Student: The target is immunity protein 26 of a polymorphic toxin system, from Alphaproteobacteria: MSGKGNSGVWPVLKPPARRRRIPGQIVEIALGQGKKSYARVLKEPLFAFYDKIFDASDNPNTENVVQLPIAFKINVMNSSVTSGRWHIIGRIDLTPDLEKVPSFCKQDIVTGELFIYQEVPELAPDYERPATAEECKGLEAAAVWDAEHVEDRLRDHFAGQPNEWVEQLRPRF

The starting minibinder is: MSDEEKALEFAKEKSKELNKEGYELEEIEPVTDWNGDMVAVIIFEHKETGKELQIRYYPKKDKYSIQQVIR

Backbone model:
């Protein structure tokens, strides 16, 4: 099981996926129980999730979908798109507001120390700086979600229920 | 050394460190940052718990960040 420690066998870069993640793409997300919702591919690895649930039989056009309010923006594994789990239904260039990268709160679990995480040039390359509780108030926790847990979060959101992982990760002041 | 080679060397060295804590390398995905420079998105998975970490390594600056993965 430790073949990666063998000096003659080393990690390789993942080959390019046939299905590419491109900012501006609109994805359809099956939520089970005959329901679906939509999200927008932003700057890697960010997504925006639209605040409307649909019946699986609905076929909204992409121009109307991108006008919906956004429920939340979070970072998601690229495999959400490249694996085909979330289906690309179109692409519309991002408006300047969607090109802005939000701040996230990162909290050290041992010390409670707070940081702003934000992928902007000013904070490159590690994109972190120490922060106050006031600066972190109301921010999403810094994390990368897999598609399955985002789907759980979406189901909770549309059911008016709290999401276990959102609550577990919530910064404490 | 090329950015790809730097990223593979980084992943190799980081694997030695994280293997001691039960994590094993799962994949390295190259992506492009806002500046056109390579970023290596590196996934480690803890073999006993299934917990994952994402490391974003920036070869040009030889820096990295760690993000927890919700899985």
């Amino acid at each position: 099981m430790s073949g990666k420690g063998n000096s003659g066998v080393w990690p390789v870069l993942k080959p390019p996926a046939r299905r590419r993640r491109i900012p501006g793409q609109i994805v359809e997300i099956a939520l089970g129980q005959g329901k679906k919702s939509y999200a927008r591919v932003l700057k890697e690895p960010l997504f925006a999730f639209y605040d409307k649930i649909f019946d699986a039989s609905d076929n909204p056009n992409t121009e109307n979908v991108v006008q919906l309010p956004i429920a939340f923006k979070i970072n998601v594994m690229n495999s959400s798109v490249t694996s085909g789990r979330w289906h690309i239904i179109g692409r519309i260039d991002l408006t300047p507001d969607l090109e802005k990268v939000p701040s996230f709160c990162k909290q050290d679990i041992v010390t409670g120390e707070l940081f702003i995480y934000q992928e902007v040039p000013e904070l490159a390359p590690d994109y972190e700086r120490p922060a106050t509780a006031e600066e972190c108030k109301g921010l999403e926790a810094a994390a990368v979600w897999d598609a399955e847990h985002v789907e759980d979060r979406l189901r909770d959101h549309f059911a008016g229920q709290p999401n276990e992982w959102v609550e577990q990760l919530r910064p404490r002041f | 050394m090329s950015d790809e080679e730097k990223a593979l060397e980084f992943a190799k060295e980081k694997s030695k460190e994280l293997n001691k804590e039960g994590y094993e390398l799962e994949e390295i995905e190259p992506v492009t940052d806002w500046n056109g420079d390579m970023v290596a998105v590196i996934i480690f998975e803890h073999k006993e718990t299934g917990k994952e970490l994402q490391i974003r390594y920036y070869p040009k600056k030889d820096k990295y960040s760690i993000q927890q993965v919700i899985r």

Tutor: All structures and binding outcomes here are computed, not measured.

Student: Binder K63 rests on target P125, and S65 grazes target Y117 and D126. Does K63F with S65N leave affinity intact?

Tutor: No, predicted affinity drops sharply. No reliable pose emerges, so contacts cannot explain why. The starting design remains the baseline.

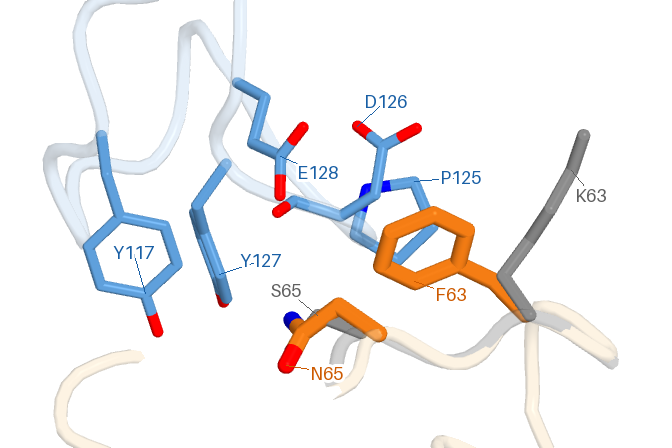
K63F and S65N overlaid on the earlier pose near target Y117, P125 and D126, with old side chains gray, new ones orange and target residues blue. The close-ups each come from a single predicted structure, whose polar contacts are dashed; the text goes by what most predictions agree on, which may be fewer bonds.

Student: Binder Y58 touches target P125 and Y127, while I70 lies against target A143, W145, H149, W165 and L169. What do Y58F and I70V do to the strength of the complex?

Tutor: They are predicted to strengthen it, and both join the baseline. F58 keeps target Y127. V70 keeps target W145, H149 and W165, plus backbone hydrogen bonds to V144 and D146. Neither adds a contact that explains the gain.

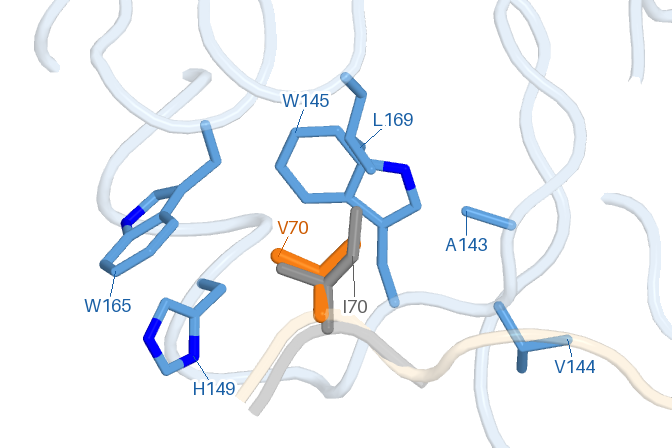
I70V among target W145, H149 and W165.

Student: Binder Q54 and Q67 touch target V144, and Q67 also meets target Y117. Could you check whether Q54F with Q67F gives the target a stronger partner?

Tutor: Yes, a much stronger predicted partner, and the new baseline. Those contacts persist, F54 adds target M77, and F67 adds target A142. Phenylalanine probably suits this nonpolar patch better than polar glutamine, though neither mutation can be credited alone.

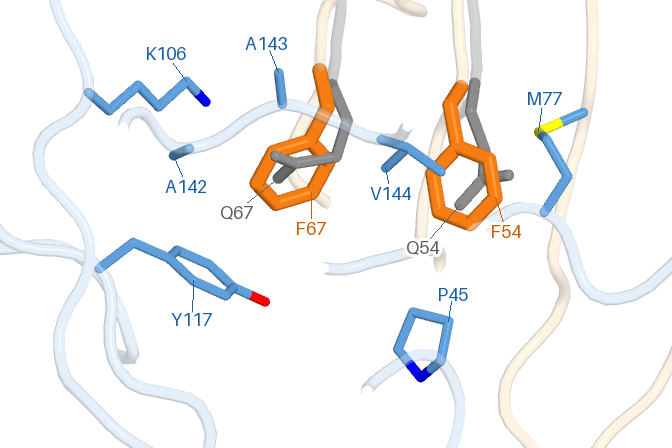
Q54F and Q67F near target M77, Y117, A142 and V144.

Student: Binder L8 touches target P11, V12 and L13, and V41 skims target E44 and N78. The I66 backbone bonds to target K106, and R71 meets target D146. Can you tell me whether L8I, V41N, I66T and R71K damage the interface?

Tutor: No, they are expected to benefit binding, and all enter the baseline. I8 retains only target L13, while T66 and K71 keep their partners. The N41 amide gains a hydrogen bond to target E44, one plausible contribution.

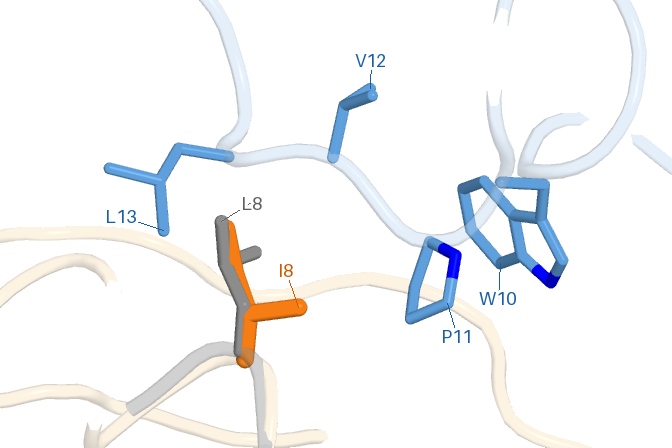
L8I beside target P11, V12 and L13.

Student: Binder E24 brushes target M1, and K47 has no stable partner. Would E24D with K47R compromise the binder's hold?

Tutor: Unlikely; the modelled hold stays about the same, so the baseline stands. Neither new residue steadily engages the target, and both keep their charge, which probably explains it.

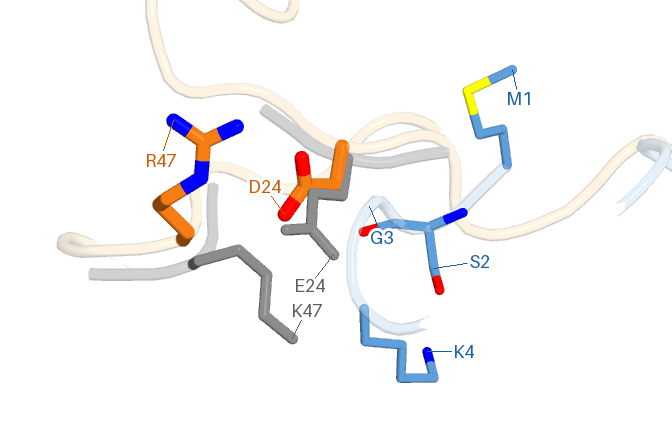
E24D and K47R with target M1 through K4.

Student: Binder E29 touches target K14 and hydrogen-bonds to target N78, and V70 sits against the target's W145 patch. Does E29R with V70I leave affinity intact?

Tutor: No, predicted affinity falls steeply. I70 keeps valine's contacts, but R29 loses target N78 and brings positive charge beside target K14. That repulsion is the likelier cause. Binder D33 also loses its salt bridge to target K43.

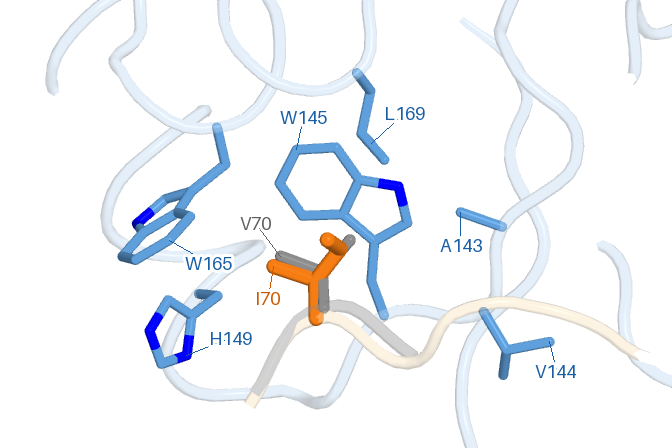
V70I among target W145, H149, W165 and L169.

Student: Binder K47 is free, and E52 grazes target M77. F67 touches target Y117, A142 and V144, and Q68 pairs with that valine's backbone. What do K47E, E52I, F67W and Q68F do to the complex's strength?

Tutor: They weaken it greatly in the prediction. I52 loses contact, W67 loses target Y117, and F68 reaches target I109, A143 and L169. The pose shifts, pulling binder E4, I8 and L25 off target L13 and P11. The larger rings may gain local packing at the expense of the overall fit.

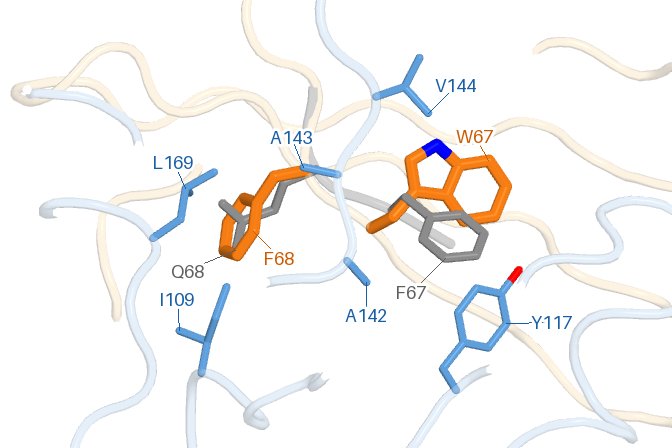
F67W and Q68F near target I109, Y117, A143 and V144.

Student: Binder E4 and I8 touch target L13, L25 covers target W10 and P11, and E29 meets target K14 and N78. Could you check whether E4D, I8A, L25H and E29M make a stronger partner?

Tutor: No, a far weaker one is predicted. The pose changes, and all these positions lose steady contact. Shorter or more polar replacements at 4, 8 and 25 may pack poorly on the target's N-terminal loop, while methionine lacks glutamate's charge.

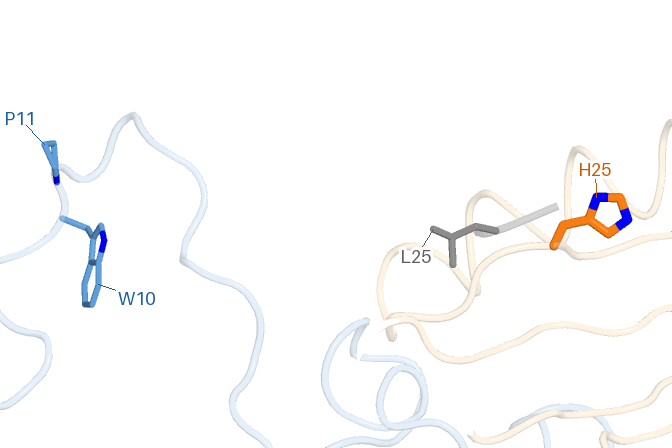
L25H with target W10 and P11.

Student: Binder I8 and I28 touch target L13, I28 also meets target P11, and K47 is free. R56 forms salt bridges with target E44 and E119. Can you tell me whether I8F, I28L, K47I and R56Q damage the interface?

Tutor: Yes, predicted binding suffers badly. F8 moves to target W10 and P11, L28 loses target P11, and Q56 trades the salt bridges for a hydrogen bond to target Y117. The lost charge pairing probably contributes.

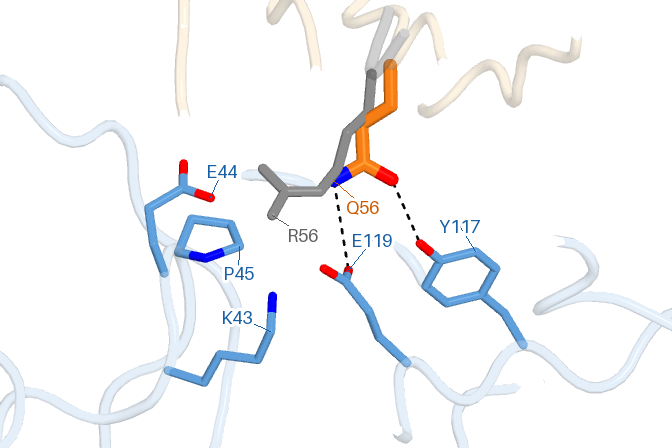
R56Q near target E44, Y117 and E119.

Student: Binder E26 skims target S2, G3 and W10, and R56 bridges those same acidic residues. Would E26D with R56Q compromise the hold?

Tutor: Yes, the modelled hold loosens, though less than in the previous trial. D26 still brushes target W10, and Q56 again bonds to target Y117. Both trials suggest that a neutral amide cannot replace arginine here.

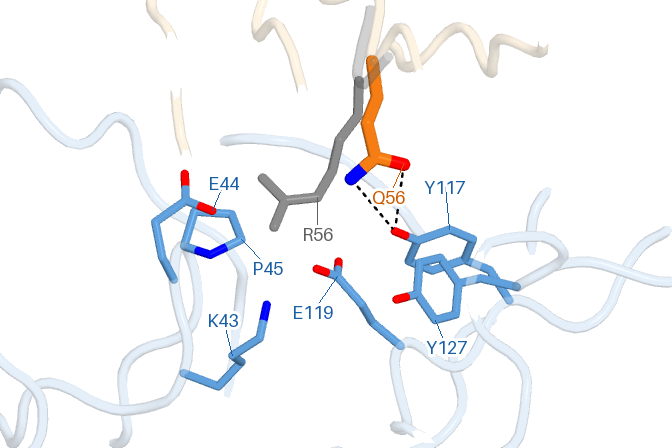
R56Q with target E44, Y117, E119 and Y127.

Student: Besides those R56 bridges, the baseline has K71 against target D146. Does R56F with K71R leave affinity intact?

Tutor: No, computed affinity plunges. In a different pose, F56 meets target I109 and R71 grazes target K106. Earlier baselines accommodate R71, so the likelier problem is an uncharged ring where the target offers acidic partners.

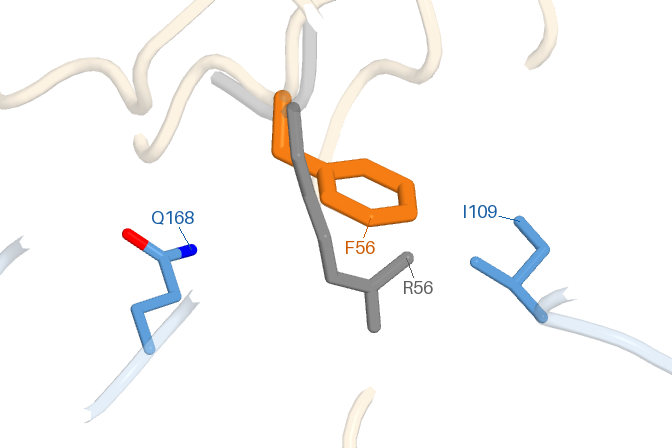
R56F near target I109 and Q168, with the old binder overlaid on the new pose.

Student: Binder K12 touches target P11, and I43 touches target M77. What do K12F and I43V do to the complex's strength?

Tutor: Nothing notable is predicted, so neither is kept. F12 lies against target G3, K4 and W10, while the shorter V43 scarcely reaches target M77. A gain and a loss may cancel, or both may be minor.

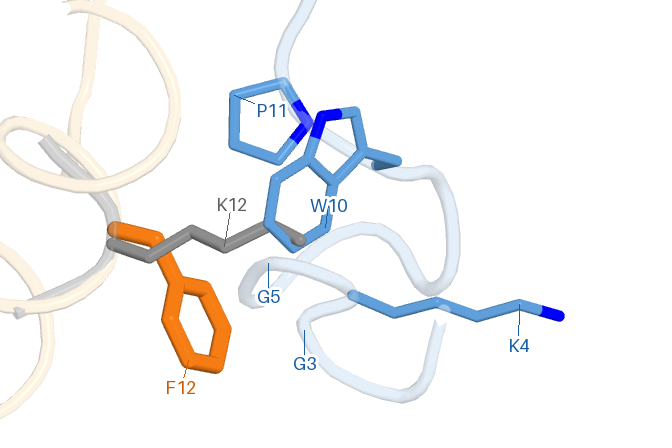
K12F beside target G3, K4, W10 and P11.

Student: Binder E26 skims the target's N-terminal loop, W34 touches target K43 and P121, and K61 meets target P125. S65 touches target Y117 and hydrogen-bonds to target E128. Could you check whether E26I, W34F, K61T and S65L make a stronger partner?

Tutor: No, a much weaker predicted partner. Leucine's side chain cannot make serine's hydrogen bond, but the model finds no dependable pose, so the cause stays uncertain.

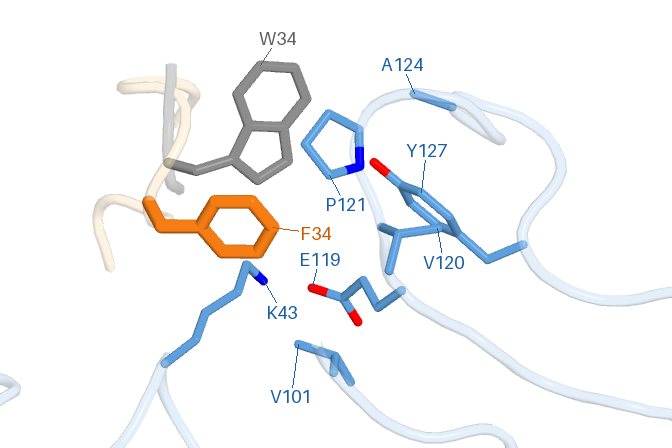
W34F overlaid on the earlier pose near target K43 and P121.

Student: Binder I28 touches target P11 and L13 and pairs with the target K14 backbone, while K47 is free. Can you tell me whether I28L with K47H damages the interface?

Tutor: No, binding is expected to hold, and the baseline stays. L28 keeps those contacts and adds target V12, while H47 remains free. Leucine seems an adequate substitute, so it probably does not by itself explain the loss in the I8F trial.

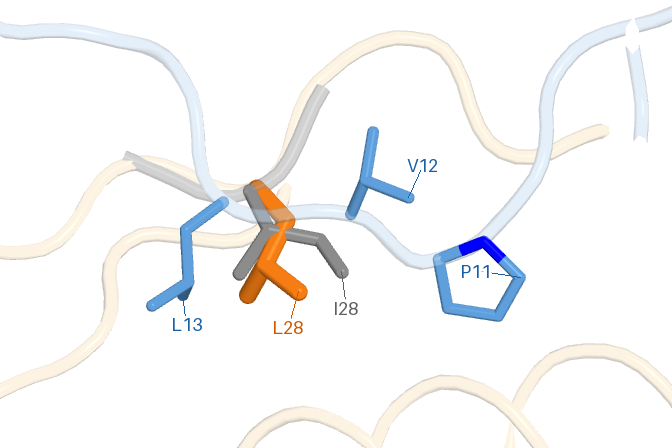
I28L against target P11, V12 and L13.

Student: Binder K12 rests on target P11, and E27 forms a salt bridge with target K14. Would K12I with E27R compromise the hold?

Tutor: Yes, severely, according to the prediction. The binder adopts another pose, with neither residue in steady contact. Since position 12 appears to tolerate phenylalanine, reversing the charge opposite target K14 is the likelier cause.

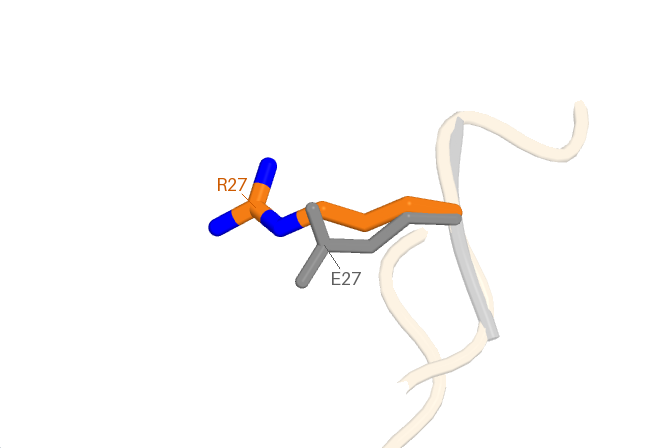
E27R with the old binder overlaid on the new pose and no target residue near enough to draw.

Student: Again binder E27 pairs with target K14, and K71 touches target D146. Does E27D with K71T leave affinity intact?

Tutor: Yes, predicted affinity is intact, and the baseline is unchanged. D27 preserves the salt bridge, and T71 hydrogen-bonds to target D146. At position 27, charge seems to matter more than length.

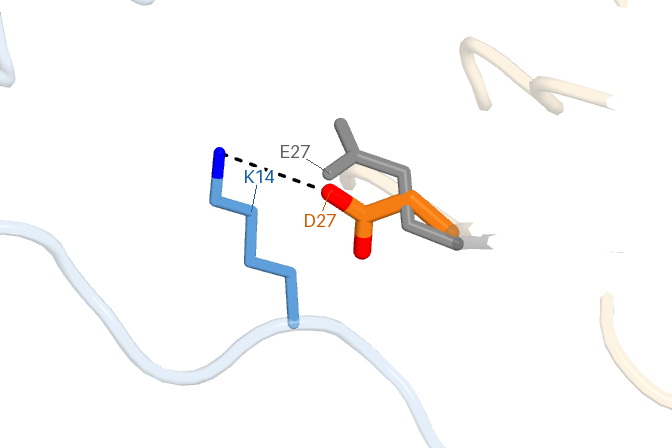
E27D beside target K14.

Student: Which design is best overall?

Tutor: The one carrying L8I, V41N, Q54F, Y58F, I66T, Q67F, I70V and R71K. Its interface is confidently modelled, and it is predicted to bind far better than the start: MSDEEKAIEFAKEKSKELNKEGYELEEIEPVTDWNGDMVANIIFEHKETGKELFIRYFPKKDKYSTFQVVK

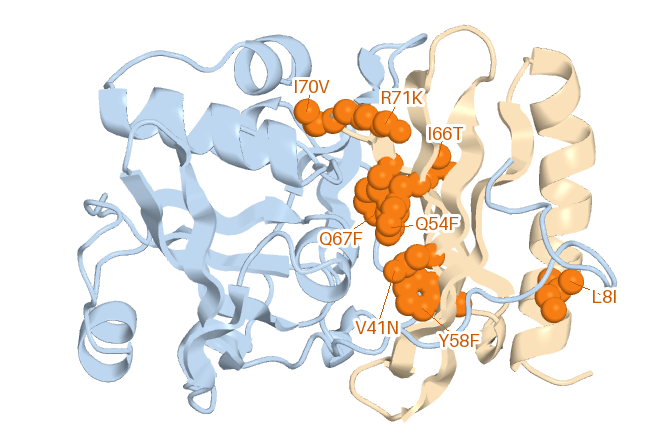
The final complex, with the target pale blue, the binder pale orange and side chains that differ from the start as orange spheres.

Student: What does this target want from a binder?

Tutor: Because the mutations come in groups, individual roles are inferred. The predictions favor phenylalanines at binder 54 and 67 over target M77, Y117, A142 and V144. They favor a compact nonpolar residue at 70 against the target's W145 patch, with binder 68 and 70 pairing along the target backbone. Aliphatic residues at binder 8, 25 and 28 suit target W10, P11 and L13.

They also favor matched charges: arginine at binder 56 for target E44 and E119, and acidic residues at 27 and 29 near target K14. Small polar residues at binder 41 and 65 supply hydrogen bonds to target E44 and E128.

They disfavor positive charge facing target K14, neutral residues at binder 56, extra bulk at 67 and 68 together, and weakened packing on the target's N-terminal loop. Replacing binder S65 also looks risky, since both trials that do so lose a reliable pose.